Scientist: The target is a copper metallochaperone from Orrella dioscoreae, a bacterial analog of Cox17.

Target sequence: MILRSIAAGLLGLALSTSALAADIAIDAPWVRASAPGQKNGAGYLAVTNTGQAPDRLLGISSAAAGRVELHTVVNEKGVASMRPVEAVDLAPGATVTMSPGGYHIMFLKLAEPFKQGATVAATLRFECAGEVPVNFEVKPATYTGTPAGNDAGKDAGHAGHGAHKH

Starting nanobody: EVQLVESGGGLVQPGGSLTLSCAASGFTFSSYDMAWYRQAPGKKRELVAYIFTDGDTDYMKSVKGRFTISRDNAKNSVYLQMNSLRAEDTAVYYCAADDLADFKLYWGQGTLVTVSS

Predicted structure:
């Protein structure tokens, strides 16, 4: 009786651990190529909870940076500012799309600048799904992301400034 | 409008010292990483020194131990103390601001440093 219960418990444990790892889909992970000597960068992706239980994105790590943080942009009195985010909630079936001007991943104190054509390895940490590896594609410095996140020809925040010299 | 105005460049002998200053306006200075870049004639612009919002610093290898970057958030200013100057330090020096919200660099007009006997 006890030996059969131990064997069944081992089988149940194995099934539980593998199911938790499978419930996150990552789409279109990218970063922009860095300016020479630039020490910070931003990453973007879409994350979908494909499971039936709620989950939360809690953090990111990468050997490419000294620290990696989740941030969002808030607009107060017409001034955009970044704020750190402790977690991103993912209801069952929900997709959160990161974009310039919204949720983004900050790679702080880069070990090396992001070079176009390279990849940046990182690990996302989820409350339920655990650790999920991801490789960000390094896109051209002018890249703006997904079609829904494209600038749509707006340059109002950059018009008349030297900000385009990158 | 972001503005960065460098000053303090000039002619100096090898082994001499200079302090560069950069006055910043048009943004929340304490929220930006700041840097000094340089560009010698016929060469690409290169990072010289970088100072983070938390006060951490990073230097190109050839200037480490000779140059010191600092910032004064009350005066919206960033400085580069340059000691033990060498001929290869001759360049136009640029102040730069790294906008962490959109990851773009803003540049000053530059100040010329000439190290010559």
């Amino acid at each position: 009786m006890i030996l059969r219960s131990i064997a069944a418990g081992l089988l149940g444990l194995a099934l539980s651990t593998s199911a938790l790892a499978a419930d996150i889909a990552i789409d279109a992970p990218w970063v922009r190529a860095s300016a020479p000597g630039q020490k910070n960068g931003a990453g973007y992706l879409a994350v979908t909870n494909t499971g039936q239980a709620p989950d939360r994105l809690l953090g990111i790590s990468s050997a490419a940076a000294g620290r990696v943080e989740l941030h969002t942009v808030v607009n107060e009195k017409g001034v955009a500012s970044m704020r750190p985010v402790e977690a991103v909630d993912l209801a069952p079936g929900a997709t959160v799309t990161m974009s310039p001007g919204g949720y983004h991943i900050m790679f702080l104190k880069l070990a090396e600048p992001f070079k176009q054509g390279a990849t940046v390895a990182a690990t996302l940490r989820f409350e339920c799904a655990g650790e999920v590896p991801v490789n960000f594609e390094v896109k051209p410095a002018t890249y703006t992301g997904t079609p829904a996140g494209n600038d749509a020809g707006k340059d109002a925040g950059h018009a008349g400034h030297g900000a385009h010299k990158h | 409008e972001v503005q960065l105005v460098e000053s303090g460049g000039g002619l100096v002998q090898p082994g001499g010292s200079l302090t560069l200053s950069c006055a910043a306006s048009g943004f929340t200075f304490s929220s930006y990483d700041m840097a000094w870049y340089r560009q010698a004639p016929g060469k690409k612009r290169e990072l010289v020194a970088y100072i983070f919002t938390d006060g951490d610093t990073d230097y190109m290898k050839s200037v480490k131990g000779r140059f010191t970057i600092s910032r004064d958030n009350a005066k919206n200013s960033v400085y580069l103390q340059m000691n033990s100057l060498r001929a290869e330090d001759t360049a136009v020096y640029y102040c730069a601001a790294d906008d962490l919200a959109d990851f773009k660099l803003y540049w000053g007009q530059g100040t010329l440093v000439t190290v010559s006997s």

With residues numbered sequentially along each chain, how does the nanobody sit?

Colleague: Its CDR2 meets target Lys39 and Lys109 with aromatic rings and aspartates, while CDR1 Asp33 hydrogen-bonds to target Asn40. CDR3 lies across target Gln38, Asn40 to Ala42, Met82 and Met106, and the framework touches target Pro36 and Gly37. Every structure and effect on binding here is a model's prediction, not a measurement.

Scientist: What does Phe103→Gly do?

Colleague: This CDR3 phenylalanine rests on target Asn40, Gly41, Ala42 and Met106, its backbone bonded to Gln38. Predicted binding is improved, making this the baseline. Glycine keeps only the backbone hydrogen bond, so the ring may have been crowding the loop.

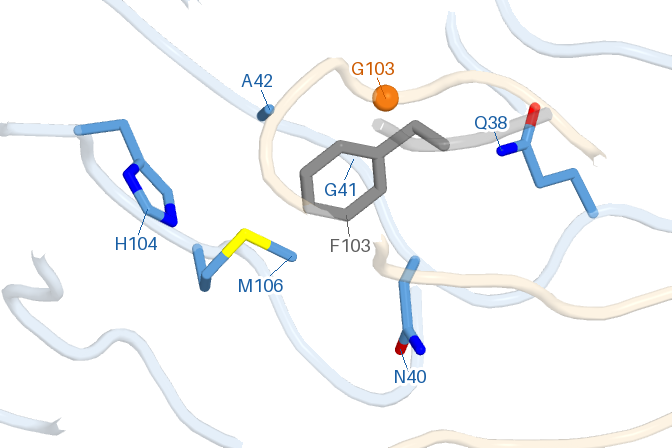
Phe103→Gly near target Gln38, Asn40 and Met106, with the old side chain gray, the new residue orange and target residues blue. Each close-up shows one of several predicted models, with close polar atoms joined by dashes; only those that persist from model to model count as bonds in the text.

Scientist: And Phe52→Leu, in CDR2?

Colleague: The ring lies against target Lys39 and Lys109. Predicted binding is weaker, so phenylalanine stays. Leucine reaches only Lys109, and binder Tyr50 and Gly103 lose hydrogen bonds. A broad ring probably supports the lysines' carbon chains better.

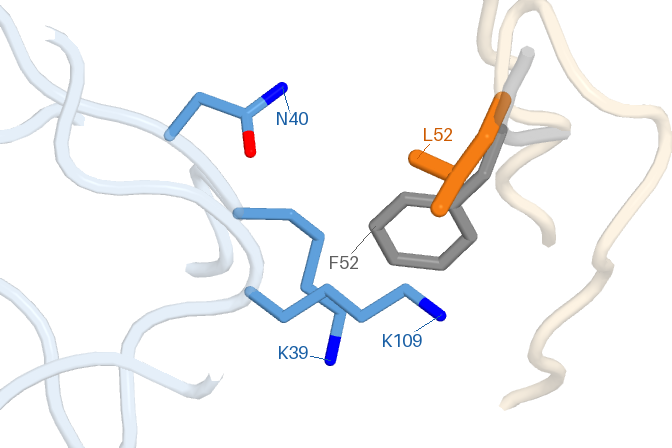
Phe52→Leu beside target Lys39 and Lys109.

Scientist: What about Thr53→Ile + Lys104→Arg?

Colleague: CDR2 Thr53 has no steady contact, and CDR3 Lys104 grazes target Arg32 and Gln38. Predicted binding is essentially unchanged, and neither is kept. Isoleucine finds no partner, while arginine leans on Arg32, where repulsion may offset the packing.

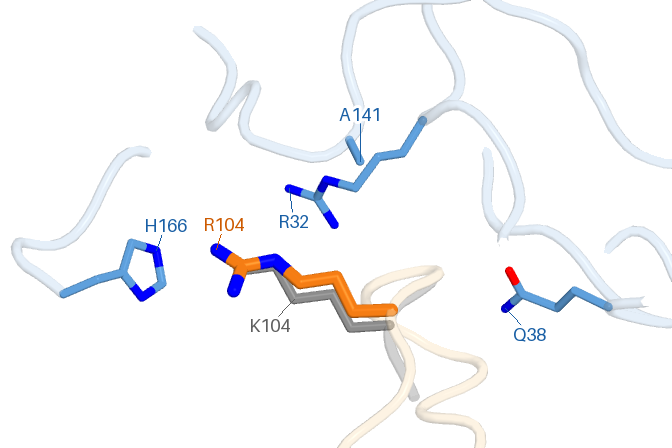
Lys104→Arg near target Arg32 and Gln38.

Scientist: And Leu100→Pro + Lys104→Arg?

Colleague: In the baseline, CDR3 Leu100 only brushes target Met82, as Lys104 does target Arg32 and Gln38. The pair is predicted to stabilize the complex, and both carry forward. Proline meets target Met82 and Met106, arginine meets Arg32, and binder Asp98 gains a hydrogen bond to target Asn40's backbone. Proline may shape the loop favorably, though no variant tests it alone.

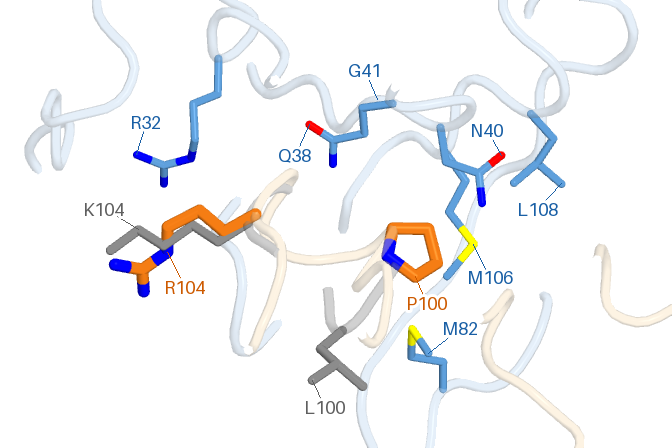
Leu100→Pro + Lys104→Arg near target Arg32, Met82 and Met106, with the old binder laid onto the new pose.

Scientist: How does Gly103→Pro fare?

Colleague: Glycine's backbone bonds to target Gln38. Predicted binding is sharply reduced, so glycine remains. Proline, which has no amide hydrogen, loses that bond and presses on the patch phenylalanine once covered. Binder Asp98 also loses its hold on target Asn40, again suggesting crowding.

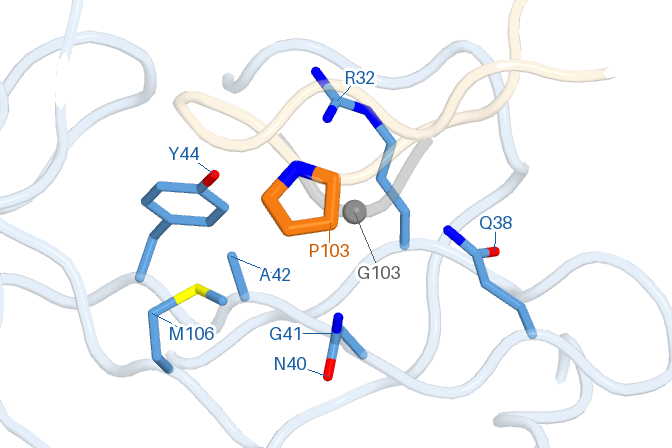
Gly103→Pro beside target Gln38, Asn40, Gly41 and Ala42.

Scientist: What happens with Asp99→Asn?

Colleague: This CDR3 aspartate scarcely reaches target Met82. The variant is more likely to bind, by the model, and becomes the baseline. Asparagine is just as peripheral, while binder Pro100 gains contact with target Asn40 and binder Asp102 loses a salt bridge to target Arg32. These contacts don't clearly explain the gain.

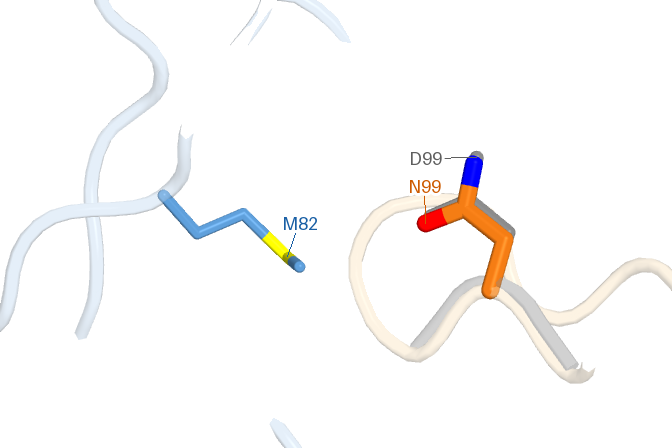
Asp99→Asn beside target Met82.

Scientist: And Arg104→Asp?

Colleague: The arginine lies against target Arg32 despite their like charges. Predicted binding is far weaker, and the baseline holds. Aspartate hardly reaches Arg32, binder Tyr32 and Pro100 leave target Met82, and binder Asp98 loses its bond to the target backbone. Reach may matter more here than opposite charge.

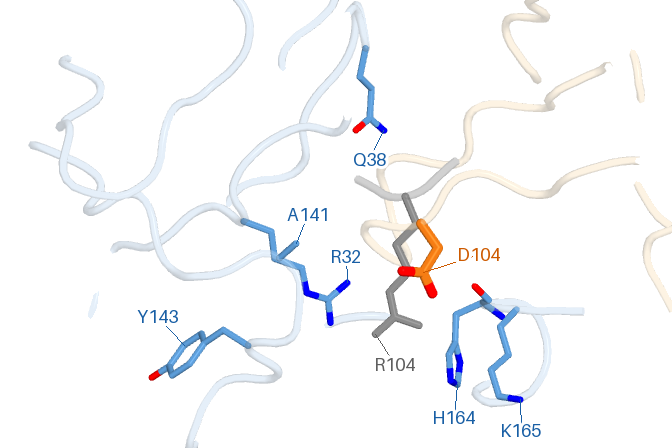
Arg104→Asp near target Arg32 and Gln38.

Scientist: What about Gly103→Arg?

Colleague: Glycine offers just its backbone bond to target Gln38. The substitution is predicted to destabilize the complex greatly and is dropped. Arginine keeps that bond but pushes against target Asn40 to Ala42, and the binder shifts. Added bulk seems unwelcome even with the bond intact.

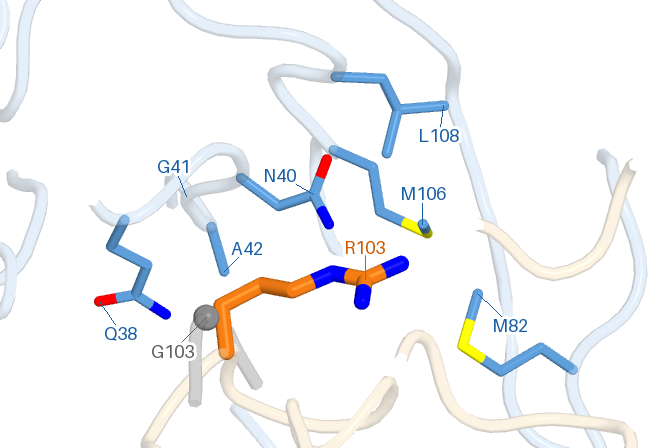
Gly103→Arg beside target Gln38, Asn40, Gly41 and Ala42.

Scientist: How does Phe52→Leu do on this baseline?

Colleague: The ring still spans target Lys39 and Lys109. Predicted binding is much reduced, so it stays. Leucine touches both lysines this time, although binder Pro100 loses target Asn40. Simply reaching them apparently doesn't replace a flat aromatic face.

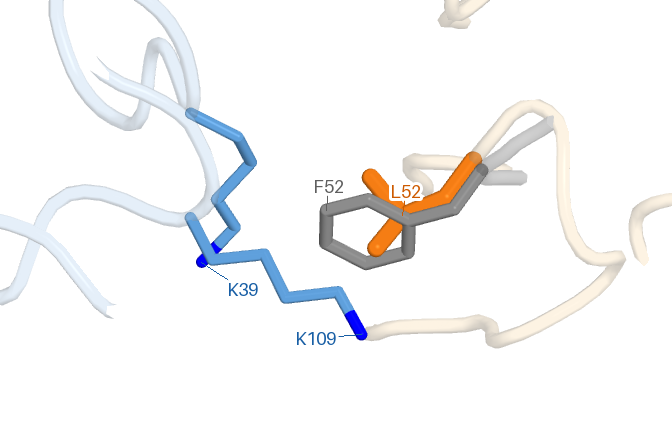
Phe52→Leu with target Lys39 and Lys109.

Scientist: And Pro100→Leu + Leu105→Asp?

Colleague: In CDR3, the proline covers target Asn40, Met82 and Met106, and Leu105 touches target Ala35 and Gln38. By the model, this variant is far less likely to bind, and it is discarded. No reliable placement emerges. Losing proline's rigidity or putting charge against Ala35 could each be responsible.

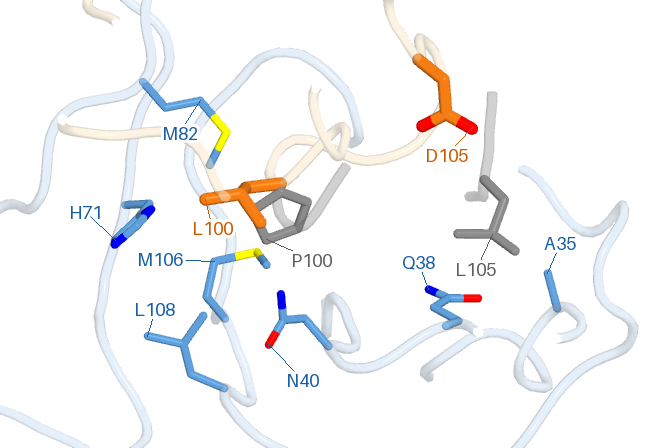
Pro100→Leu + Leu105→Asp with target Ala35, Gln38, Met82 and Met106.

Scientist: What of Asp98→Lys + Asn99→Ser?

Colleague: Asp98 in CDR3 hydrogen-bonds to target Gln38 and the Asn40 backbone, while Asn99 skims target Met82. Predicted binding is far weaker, and neither is adopted. The model cannot place this binder confidently. Charge reversal plausibly disrupts those bonds, but serine may contribute.

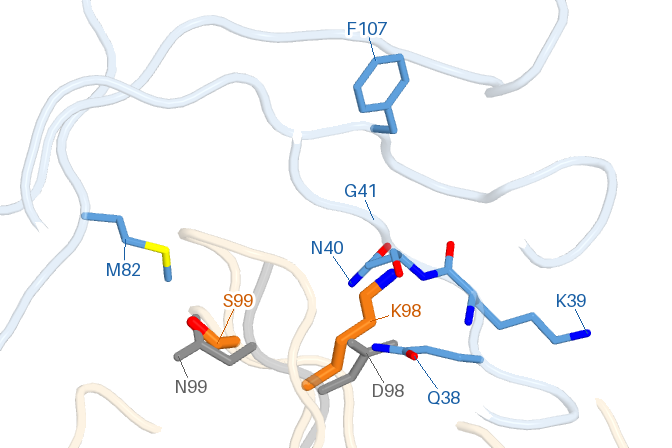
Asp98→Lys + Asn99→Ser laid onto the earlier design's pose, near target Gln38, Asn40 and Met82.

Scientist: And Arg104→Trp?

Colleague: Arginine's partner is target Arg32. Tryptophan is predicted to destabilize the complex markedly, so arginine stays. The ring still contacts Arg32, but binder Asp98 loses its bond to target Asn40's backbone. Rigid bulk may disturb the loop.

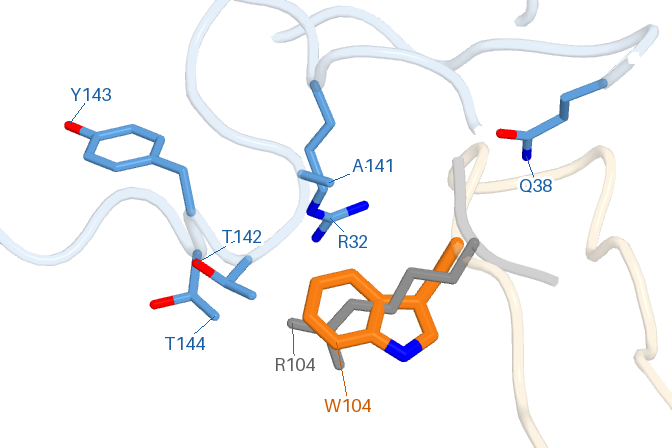
Arg104→Trp near target Arg32, Gln38 and Tyr143.

Scientist: What does Asp98→Gln do?

Colleague: The aspartate links target Gln38 and Asn40 through hydrogen bonds. Predicted binding is greatly reduced, leaving the baseline in place. There is no dependable pose to inspect, but this lone substitution suggests that the site needs aspartate's short reach, its charge, or both.

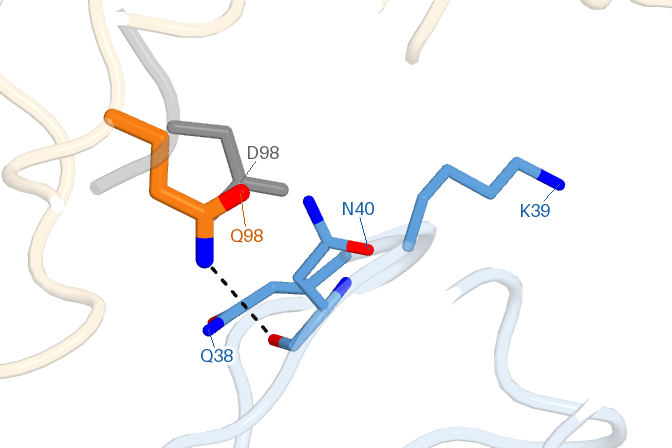
Asp98→Gln with target Gln38, Lys39 and Asn40.

Scientist: How about Phe27→Leu + Ala101→Gly?

Colleague: CDR1 Phe27 grazes target Val79. CDR3 Ala101 nestles against target Met82 and His104, its backbone bonded to target Tyr44. The model rates the pair much less likely to bind, and it is set aside. Leucine makes no steady contact, and glycine's backbone bonds to target His104 instead. Binder Tyr32, Pro100 and Arg104 each lose a contact. A looser CDR3 is plausible, though the CDR1 change could also matter.

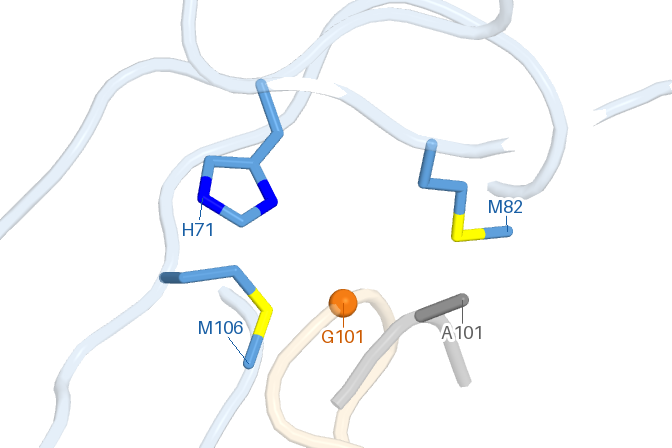
Ala101→Gly near target His71, Met82 and Met106, with the old binder laid onto the new pose.

Scientist: And Ala101→Leu + Asp102→Pro?

Colleague: Alanine has those same partners, while its neighbor Asp102 touches the target's Pro100 and bonds through its backbone to target Arg32. Predicted binding is much weaker, so neither stays. Leucine adds target Val73 and Pro100, and proline keeps the Arg32 bond. However, the binder shifts and its Gly103 loses the bond to target Gln38, perhaps because the reshaped loop no longer fits.

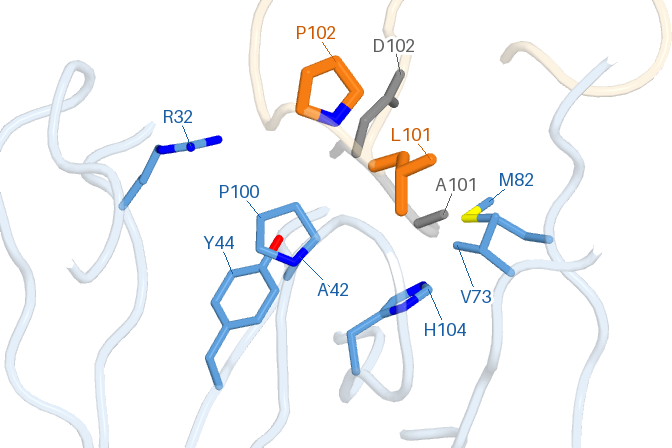
Ala101→Leu + Asp102→Pro among target Arg32, Val73, Met82, Pro100 and His104.

Scientist: What happens with Arg104→Val?

Colleague: Arginine rests on target Arg32. With valine, predicted binding is steeply reduced, and the baseline stands. Valine touches Arg32 too, so the contacts leave this unexplained.

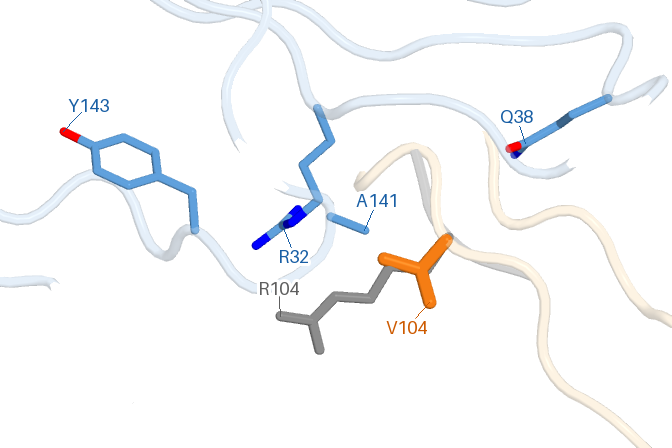
Arg104→Val near target Arg32 and Gln38.

Scientist: And Asp33→Glu?

Colleague: This CDR1 aspartate hydrogen-bonds to target Asn40. Glutamate is predicted to destabilize the complex substantially and is not kept. It touches Asn40 without that bond, and binder Pro100 loses Asn40, although binder Thr28 gains target Ser81. With charge preserved, the extra length probably misplaces the carboxylate.

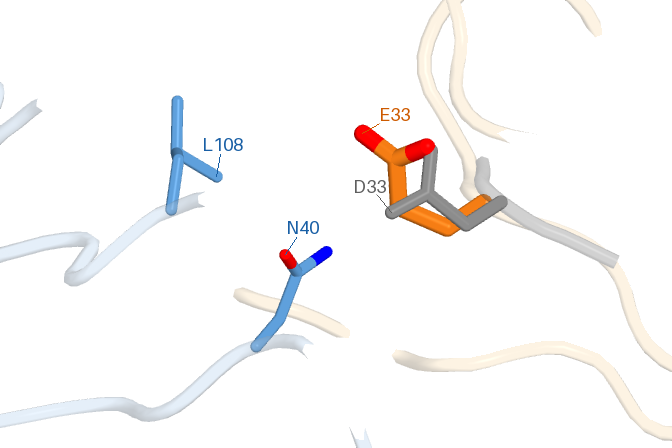
Asp33→Glu beside target Asn40 and Leu108.

Scientist: Which design comes out best?

Colleague: The one carrying Asp99→Asn + Leu100→Pro + Phe103→Gly + Lys104→Arg. Its predicted binding is far stronger than the starting design's, and its interface is confidently modelled.

Final sequence: EVQLVESGGGLVQPGGSLTLSCAASGFTFSSYDMAWYRQAPGKKRELVAYIFTDGDTDYMKSVKGRFTISRDNAKNSVYLQMNSLRAEDTAVYYCAADNPADGRLYWGQGTLVTVSS

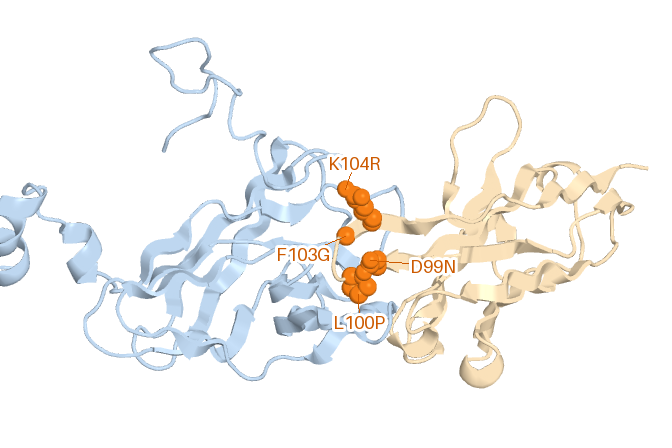
The final complex, with the target pale blue, the binder pale orange and side chains that differ from the start as orange spheres.

Scientist: So what does this target want from a binder?

Colleague: The predictions favor short aspartates at binder positions 33 and 98, hydrogen-bonding around target Gln38 and Asn40. They favor an aromatic ring at 52 against target Lys39 and Lys109, flanked by salt bridges from binder Asp54, Asp56 and Asp58, which no variant tests.

In CDR3, they favor a compact surface: neutral asparagine at 99, proline at 100 and alanine at 101 against target Met82, and glycine at 103 bonding to target Gln38. Position 104 suits a long, flexible, positive side chain, and leucine at 105 covers target Ala35. The evidence for 100, 101 and 105 comes only from paired substitutions.

They disfavor bulk at 103, longer side chains at 33 or 98, leucine at 52, and aspartate, valine or tryptophan at 104. Extra contact at one position is a poor guide when it costs the surrounding loop its hydrogen bonds.